# Substitutions in an antibody Fv against a DUF2508 family protein

The target is a DUF2508 family protein from Paenibacillus spiritus.

Target sequence: MCWWRKESTAGRSKREAVPEDWGHVVRDVHAARMDWERAYLMFDEAVGQDQIDYAIYILEAAERKYQIQLKQAKKLSAEQGLLGE

Starting Fv, numbered sequentially along each chain: VH: DVQLQESGPSLVKPSQTLSLTCSVTGDSIGGAYLSWIRKFPGNRLEYMGYVNASGNTYYNPSLKSRISITRDTSKNQYYLDLNSVTTEDTATYYCANLIRAYWGQGTLVTVSA VL: DIVLTQSPATLSVTPGNSVSLSCRASQSVETSVHWYQQKSHESPRLLIKFASILHSGIPSRFSGSGSGTDFTLSINSVETEDFGMYFCQQIFILPYTFGGGTKLEIK

Predicted starting complex, target first:
Amino acid sequence: MCWWRKESTAGRSKREAVPEDWGHVVRDVHAARMDWERAYLMFDEAVGQDQIDYAIYILEAAERKYQIQLKQAKKLSAEQGLLGE
Amino acid sequence: DVQLQESGPSLVKPSQTLSLTCSVTGDSIGGAYLSWIRKFPGNRLEYMGYVNASGNTYYNPSLKSRISITRDTSKNQYYLDLNSVTTEDTATYYCANLIRAYWGQGTLVTVSA
Amino acid sequence: DIVLTQSPATLSVTPGNSVSLSCRASQSVETSVHWYQQKSHESPRLLIKFASILHSGIPSRFSGSGSGTDFTLSINSVETEDFGMYFCQQIFILPYTFGGGTKLEIK
């Protein structure tokens, strides 16, 4: 049901995220976190020069990706008032 | 085996720069993601920042204007500079690769007039 | 910053008994909590990573549990070598933060 059809109180209901936008942000953050954890464990277990070199590259890329996704989530949350205070 | 060792002065005067060196021996992974952590009197630990293998850094915002983490990959050495110190910067300073759980032995730095 | 609150501050135990140490985060950190032991004049020693994964070489009497905001380090049948400080750390969001510590001492 579309919120605009209720018209009487729709604008006052809450500072809720648009479900699709927030859901997308949450999935992207979760995916980036999973990649970072995988890279962390790869780095933790790396043995030999080739594995070490690969693990370093992957970990740095995963960390950067995760920080980007966290920045986007914080921006959206501040704009929508989604973080509890 | 990988070893990390902190070195530098144990006494620094207020307003000066605290400068420490972390020497890494063993394989290259020991310094690939090198962090600095300090432990204050009273057992409070603070994460200060890191330098990664690409030379990119992160600094704790509480220290951002005062901290610099650099490295010399040819010597396998990593450096901490903390500017404008006060007695509140008195702590034991550690370098560490937190992912592999390699820690230096720690070095106590006292800031005193 | 995410605040980690450890309790109790001091825990007295007779060797052979089991103990549990608590770490509470000010917001969810999922399972991104590590546990360290630090004895006098030593550097921190990683015990548990990601809340429940035992680090290589750590005795199996150590275990960890929890997710979200509440985390527990358990030591089954404490040995005399286990006395010292224990710290939790969150690695969920930079800057990483540590708890205030729990001192485990002989009763």

All structures and binding effects described here are computed, and would need experiments to confirm them.

## The light framework and heavy-chain loops

After light K49P, the binder likely binds more loosely. Light Lys49, a framework residue, forms a salt bridge with target Asp44 that proline cannot supply. The candidate has no reliable pose, so the lost charge pair is only a plausible cause. The starting Fv remains the working design.

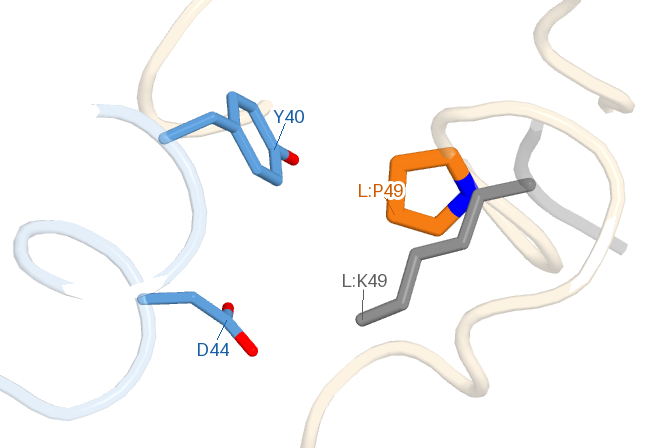
Light K49P is shown near target Tyr40 and Asp44, with the old side chain gray, the new one orange and target residues blue. Throughout, dashed lines are the polar contacts of just the one model drawn; some don't hold up in repeat predictions, and the text doesn't count them.

Once heavy Y33L and N97L are introduced, the predicted interaction strengthens, and both are carried forward. Heavy Tyr33 lies against target Leu59, Glu60 and Glu63 and hydrogen-bonds to the last, while heavy Asn97 grazes target Phe43. Neither leucine keeps a steady target contact, and some neighboring packing is also lost, so the contacts do not explain the gain.

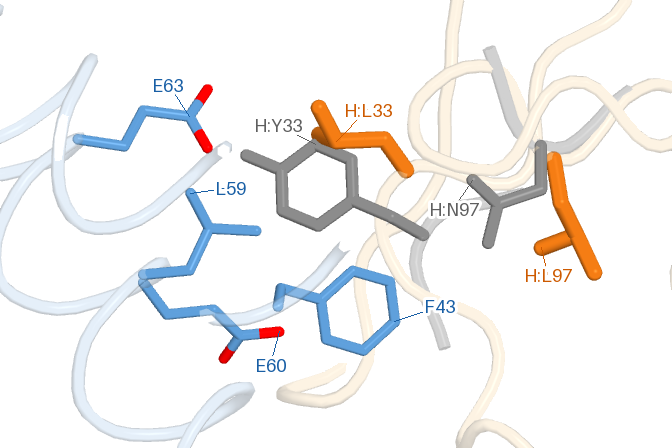
Heavy Y33L and N97L are shown with target Phe43, Leu59, Glu60 and Glu63.

Combining heavy L33Y, L34I and I99P with light I91L makes the binder superior to the working design in predicted binding, and all four are kept. The restored heavy Tyr33 meets target Leu59, while heavy Ile34 makes no steady contact. Heavy Pro99 gives up a backbone hydrogen bond to target Tyr40 but still rests on Tyr40, Phe43 and Leu59. Light Leu91 retains contacts with target Arg33 and Trp36 and adds Tyr40. A better fit to this largely nonpolar patch may be responsible, though no single substitution can be credited.

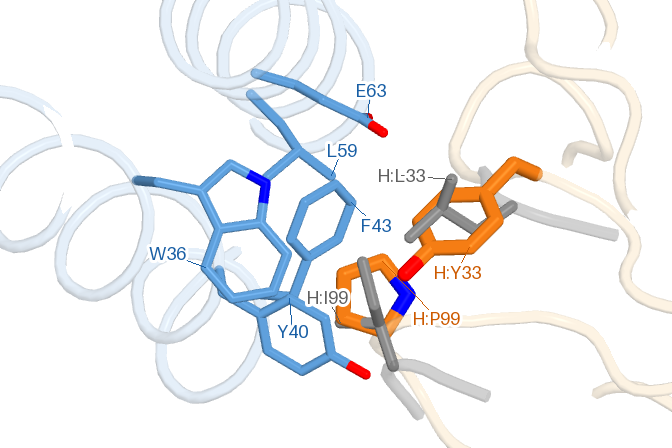
Heavy I99P and L33Y are shown with target Trp36, Tyr40, Phe43, Leu59 and Glu63.

For heavy G30D with S54Q, the prediction is weaker binding than the working design. Heavy Ser54 hydrogen-bonds to target Glu60 through both backbone and side chain, whereas Gln54 only leans against it. Heavy Asp30 loses glycine's faint contact with target Ile56. The missing bonds suggest that a short hydroxyl side chain suits this carboxylate.

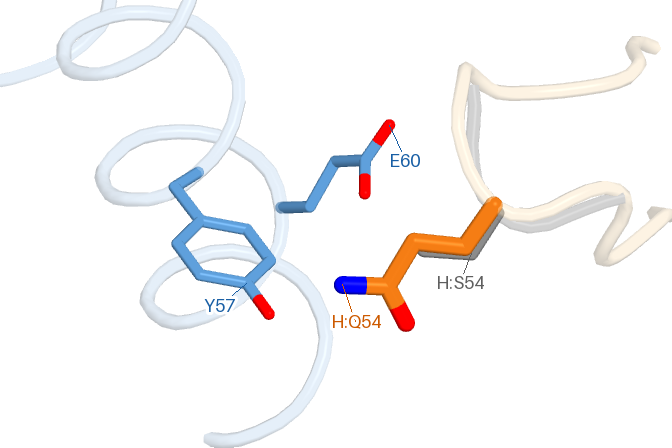
Heavy S54Q is shown with target Tyr57 and Glu60.

Following heavy N52R, S54D and P99I with light L94E, the binder is expected to bind far more weakly. Heavy Arg52 gains salt bridges with target Glu60 and Glu63, and heavy Ile99 covers the same residues as proline. However, heavy Asp54 places a negative charge beside target Glu60, and light Glu94 does so beside target Glu63. Repulsion at this acidic patch may outweigh the new bridges.

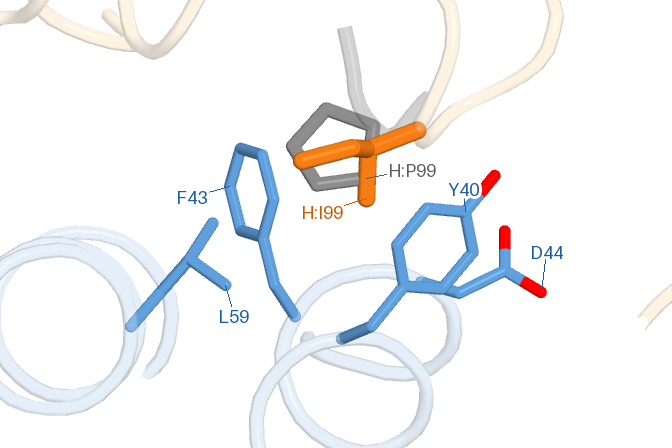
Heavy P99I is shown with target Tyr40, Phe43, Asp44 and Leu59.

## CDR-L2 and the surrounding loops

With heavy G31N and light F50V, I53M and L94F, predicted binding goes down sharply. In the working design, light Phe50 spans target Trp36, Glu37, Tyr40 and Leu41, and light Ile53 also meets Leu41. The other two positions make only marginal contact. Valine is probably too small to replace the ring, but the candidate cannot be placed with confidence.

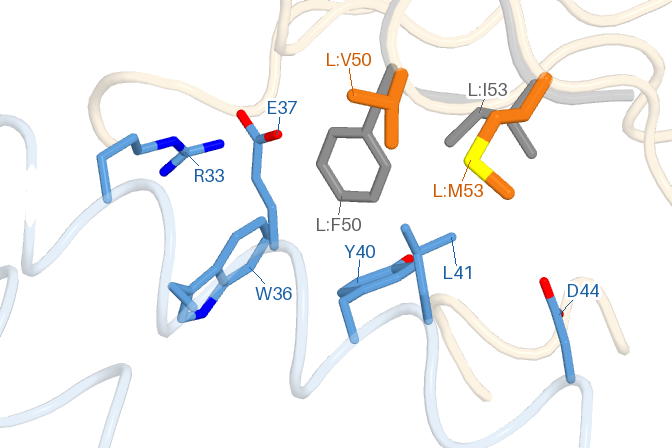
Light F50V and I53M are laid onto the earlier pose beside target Arg33, Trp36, Glu37, Tyr40, Leu41 and Asp44.

After light F50M alone, the binder likely binds much more loosely. Methionine still reaches target Trp36, Glu37 and Tyr40 but loses Leu41, and added packing by heavy Ala32 and Tyr33 does not compensate. This isolated change suggests that the helix face needs the broad, rigid ring of light Phe50, for which a flexible hydrophobic chain is a poor substitute.

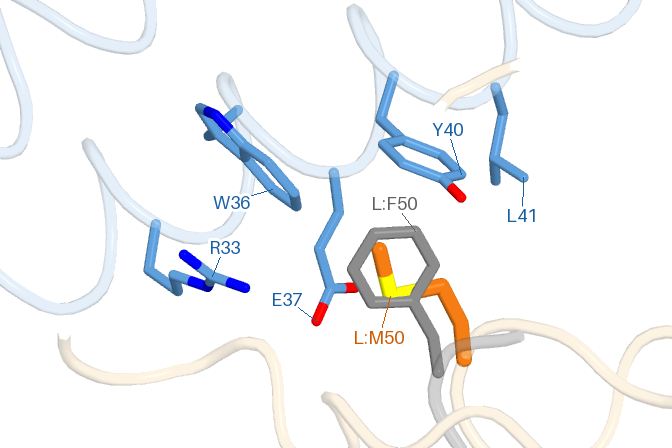
Light F50M is shown with target Arg33, Trp36, Glu37, Tyr40 and Leu41.

Once light S32G is introduced, the modelled interaction persists at about the same strength, and the working design keeps serine. Light Ser32 hydrogen-bonds to target Arg33 and Glu37, while glycine only brushes Arg33. New bonds from heavy Arg100 to the backbone of target Phe43 and Ala46 may offset the loss.

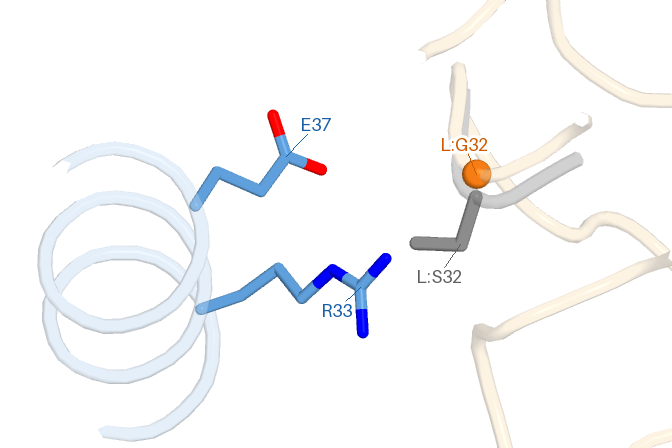
Light S32G is shown with target Arg33 and Glu37.

In terms of predicted binding, heavy P99W with light H55Y makes the binder far inferior to the working design. Heavy Pro99 sits against target Tyr40, Phe43 and Leu59, while light His55 scarcely reaches target Asp44. Tryptophan may overfill a site that accepts proline or isoleucine, although no dependable pose is available to check this.

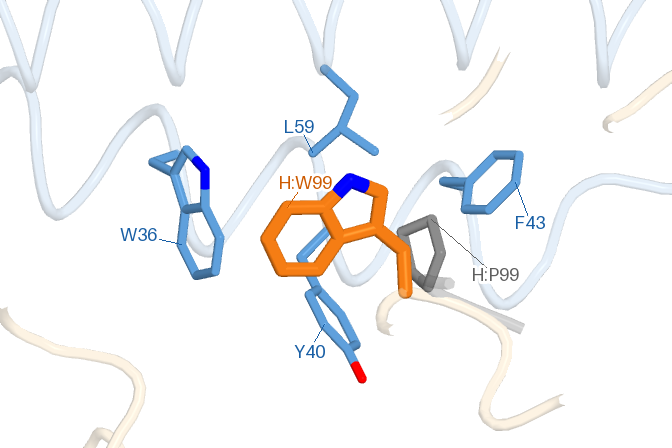
Heavy P99W is shown with target Trp36, Tyr40, Phe43 and Leu59.

For heavy S28G with light F50M, computed binding is much weaker than that of the working design. The pair removes a serine that contacts target Gln49 and the ring that covers four target residues. The new geometry is uncertain, but the large loss with light F50M alone suggests that it could account for the result.

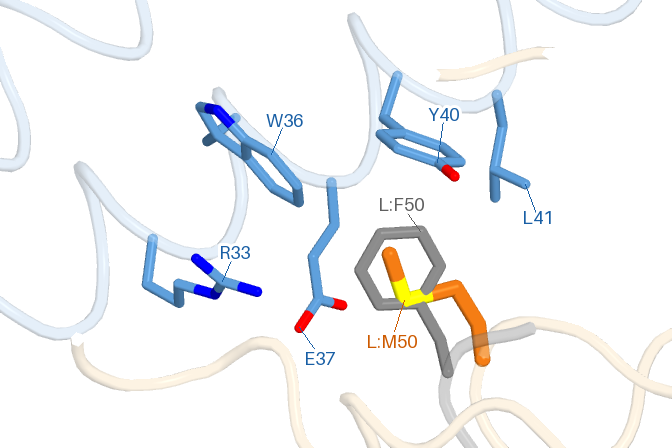
Light F50M is drawn beside target Arg33, Trp36, Glu37, Tyr40 and Leu41.

## CDR-L1, CDR-L3 and accompanying positions

Following heavy G30M and light L91I, the binder is predicted to bind more weakly. Heavy Met30 gains packing against target Ile52. Light Ile91 keeps its contacts with target Arg33 and Trp36, but both it and light His34 lose target Tyr40. Isoleucine branches closer to the backbone than leucine and may fit less well here, though its effect is not isolated.

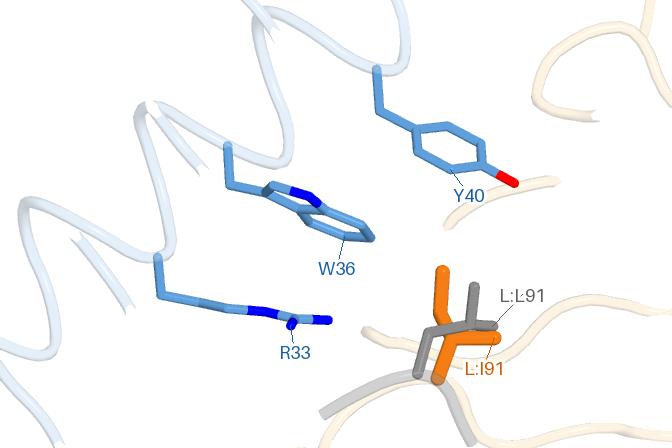
Light L91I is shown with target Arg33, Trp36 and Tyr40.

With light E30G, predicted binding goes up, and the substitution joins the working design. Light Glu30 only skims target His30 and Arg33, and glycine retains just the faint His30 contact. Nearby, light Thr31 gains a hydrogen bond to target Glu37 and light Tyr96 gains one to target Arg33, while light Ser32 loses its bond to that arginine. Glycine may let the loop settle differently. It also removes a negative charge that lies near target Glu37 in the starting complex.

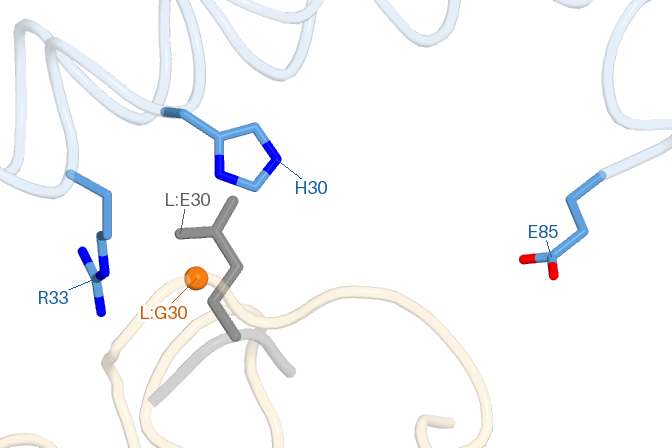
Light E30G is shown with target His30, Arg33 and Glu85.

After heavy L98Q with light G30F, L91F and I93K, the binder likely binds far more loosely. Light Phe91 loses leucine's backbone bond to target Arg33 and most of its contact with Trp36. The other three positions lose what little contact they have, and the bonds from light Thr31 and Tyr96 disappear. The two added rings may displace the light loops.

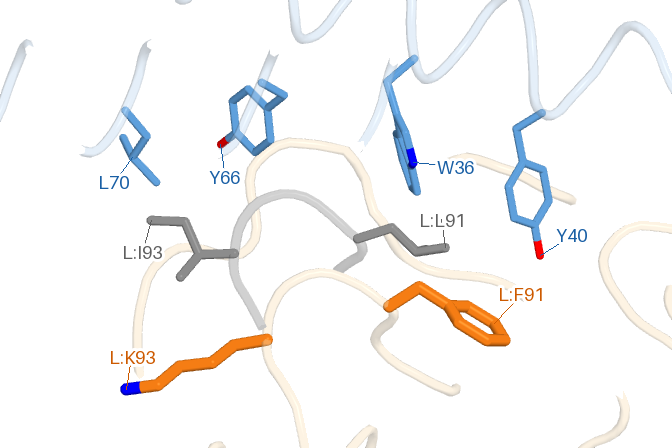
Light L91F and I93K are shown with target Trp36, Tyr40, Tyr66 and Leu70.

Once heavy N52K and R100Y and light G30H and F50I are introduced, the predicted interaction weakens greatly. Heavy Arg100 rests on target Phe43 in the working design, while heavy Asn52 and light Gly30 hardly engage the target. No trustworthy pose emerges for the candidate. Removal of the light Phe50 ring is a likely contributor, consistent with the valine and methionine variants.

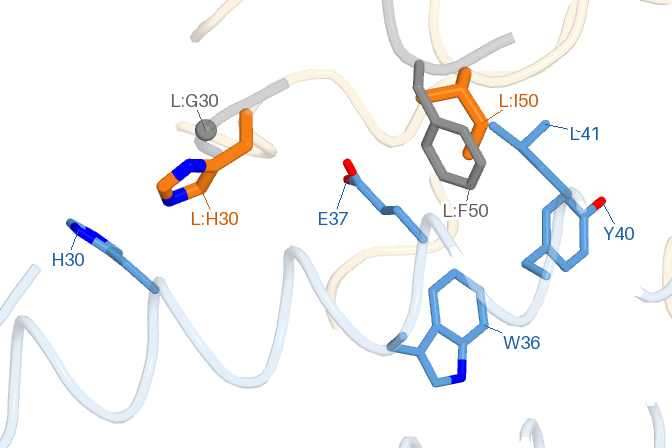
Light F50I and G30H are shown with target His30, Trp36, Glu37, Tyr40 and Leu41.

## The CDR3 loops and CDR-H2

Heavy L98P presumably makes the binder inferior to the working design. Heavy Leu98 is only just in reach of target Tyr40, and the proline variant gains a backbone hydrogen bond there. However, neighboring heavy Pro99 loses target Leu59. Consecutive prolines may stiffen the loop in a less suitable shape.

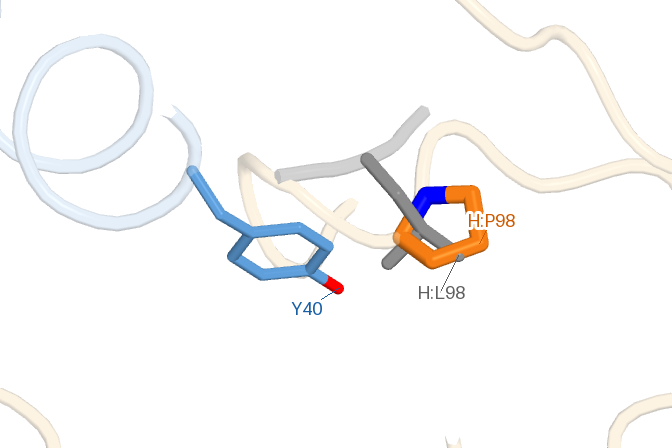
Heavy L98P is shown with target Tyr40.

For heavy N52R with light Y96I, the prediction is weakened binding relative to the working design. Heavy Arg52 replaces a slight contact with target Glu60 by a salt bridge with Glu63. Light Ile96, however, cannot make tyrosine's hydrogen bond to target Arg33, and light Thr31 and Phe92 lose their bonds to target Glu37 and Tyr66. The light-chain losses appear to outweigh the heavy-chain gains.

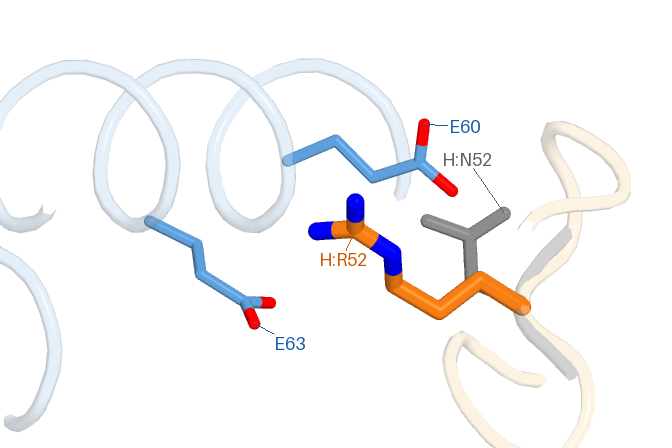
Heavy N52R is shown with target Glu60 and Glu63.

Following heavy L98D and light F92L, the binder is expected to bind more weakly. Light Phe92 lies against target His30 and Arg33 and bonds through its backbone to target Tyr66, whereas leucine keeps only Arg33. The light Thr31 and Tyr96 bonds are also lost. Heavy Asp98 still grazes target Tyr40, and a charge near this nonpolar patch may add to the cost.

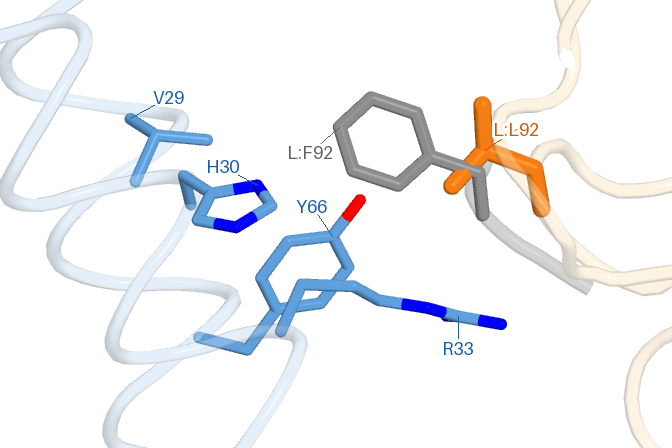
Light F92L is shown with target Val29, His30, Arg33 and Tyr66.

With heavy L98I and light F92Q, computed binding goes down steeply. Heavy Ile98 makes fuller contact with target Tyr40, and light Gln92 keeps target Arg33 and Tyr66 but loses His30. Both replacements of light Phe92 thus give up the histidine contact, which hints that the ring matters. The contacts do not explain the size of this drop.

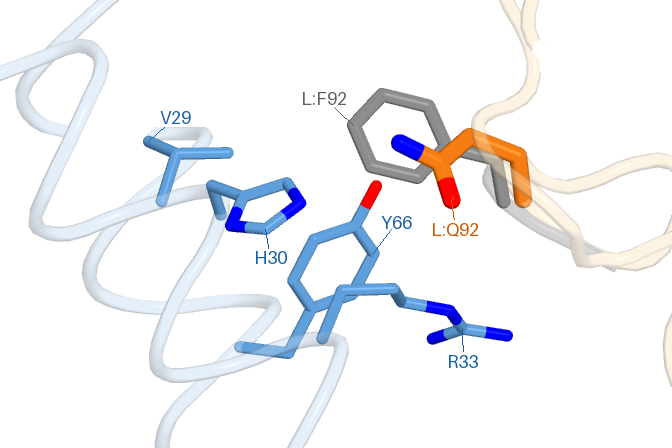
Light F92Q is shown with target Val29, His30, Arg33 and Tyr66.

## The interface as a whole

The best design is the candidate that introduces light E30G. It also carries heavy L34I, N97L and I99P and light I91L. It is predicted to bind far better than the starting Fv, with moderate confidence in the modelled interface.

Final Fv: VH: DVQLQESGPSLVKPSQTLSLTCSVTGDSIGGAYISWIRKFPGNRLEYMGYVNASGNTYYNPSLKSRISITRDTSKNQYYLDLNSVTTEDTATYYCALLPRAYWGQGTLVTVSA VL: DIVLTQSPATLSVTPGNSVSLSCRASQSVGTSVHWYQQKSHESPRLLIKFASILHSGIPSRFSGSGSGTDFTLSINSVETEDFGMYFCQQLFILPYTFGGGTKLEIK

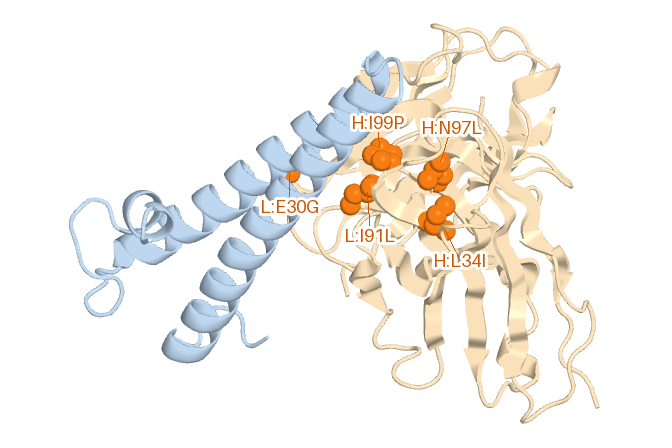
The final complex is shown with the target pale blue, the binder pale orange and side chains that differ from the start as orange spheres.

The predictions favor close nonpolar coverage of target Trp36, Tyr40, Leu41, Phe43 and Leu59. The clearest preference is for phenylalanine at light 50. Combined substitutions also support a compact proline at heavy 99, leucine at light 91, and phenylalanine at light 92 against target His30 and Arg33.

Around this core, they favor light Lys49 paired with target Asp44, heavy Ser54 bonded to target Glu60, and light Tyr96 bonded to target Arg33. Glycine is preferred to glutamate at light 30, beside the light Thr31 bond to target Glu37, while light 32 tolerates either serine or glycine.

The predictions disfavor acidic residues facing target Glu60 and Glu63, large rings at heavy 99 or light 91, and proline at light 49 or heavy 98, although only those prolines are tested singly. Every candidate that replaces heavy Leu98 fares worse, and added salt bridges do not rescue candidates that also disturb existing contacts.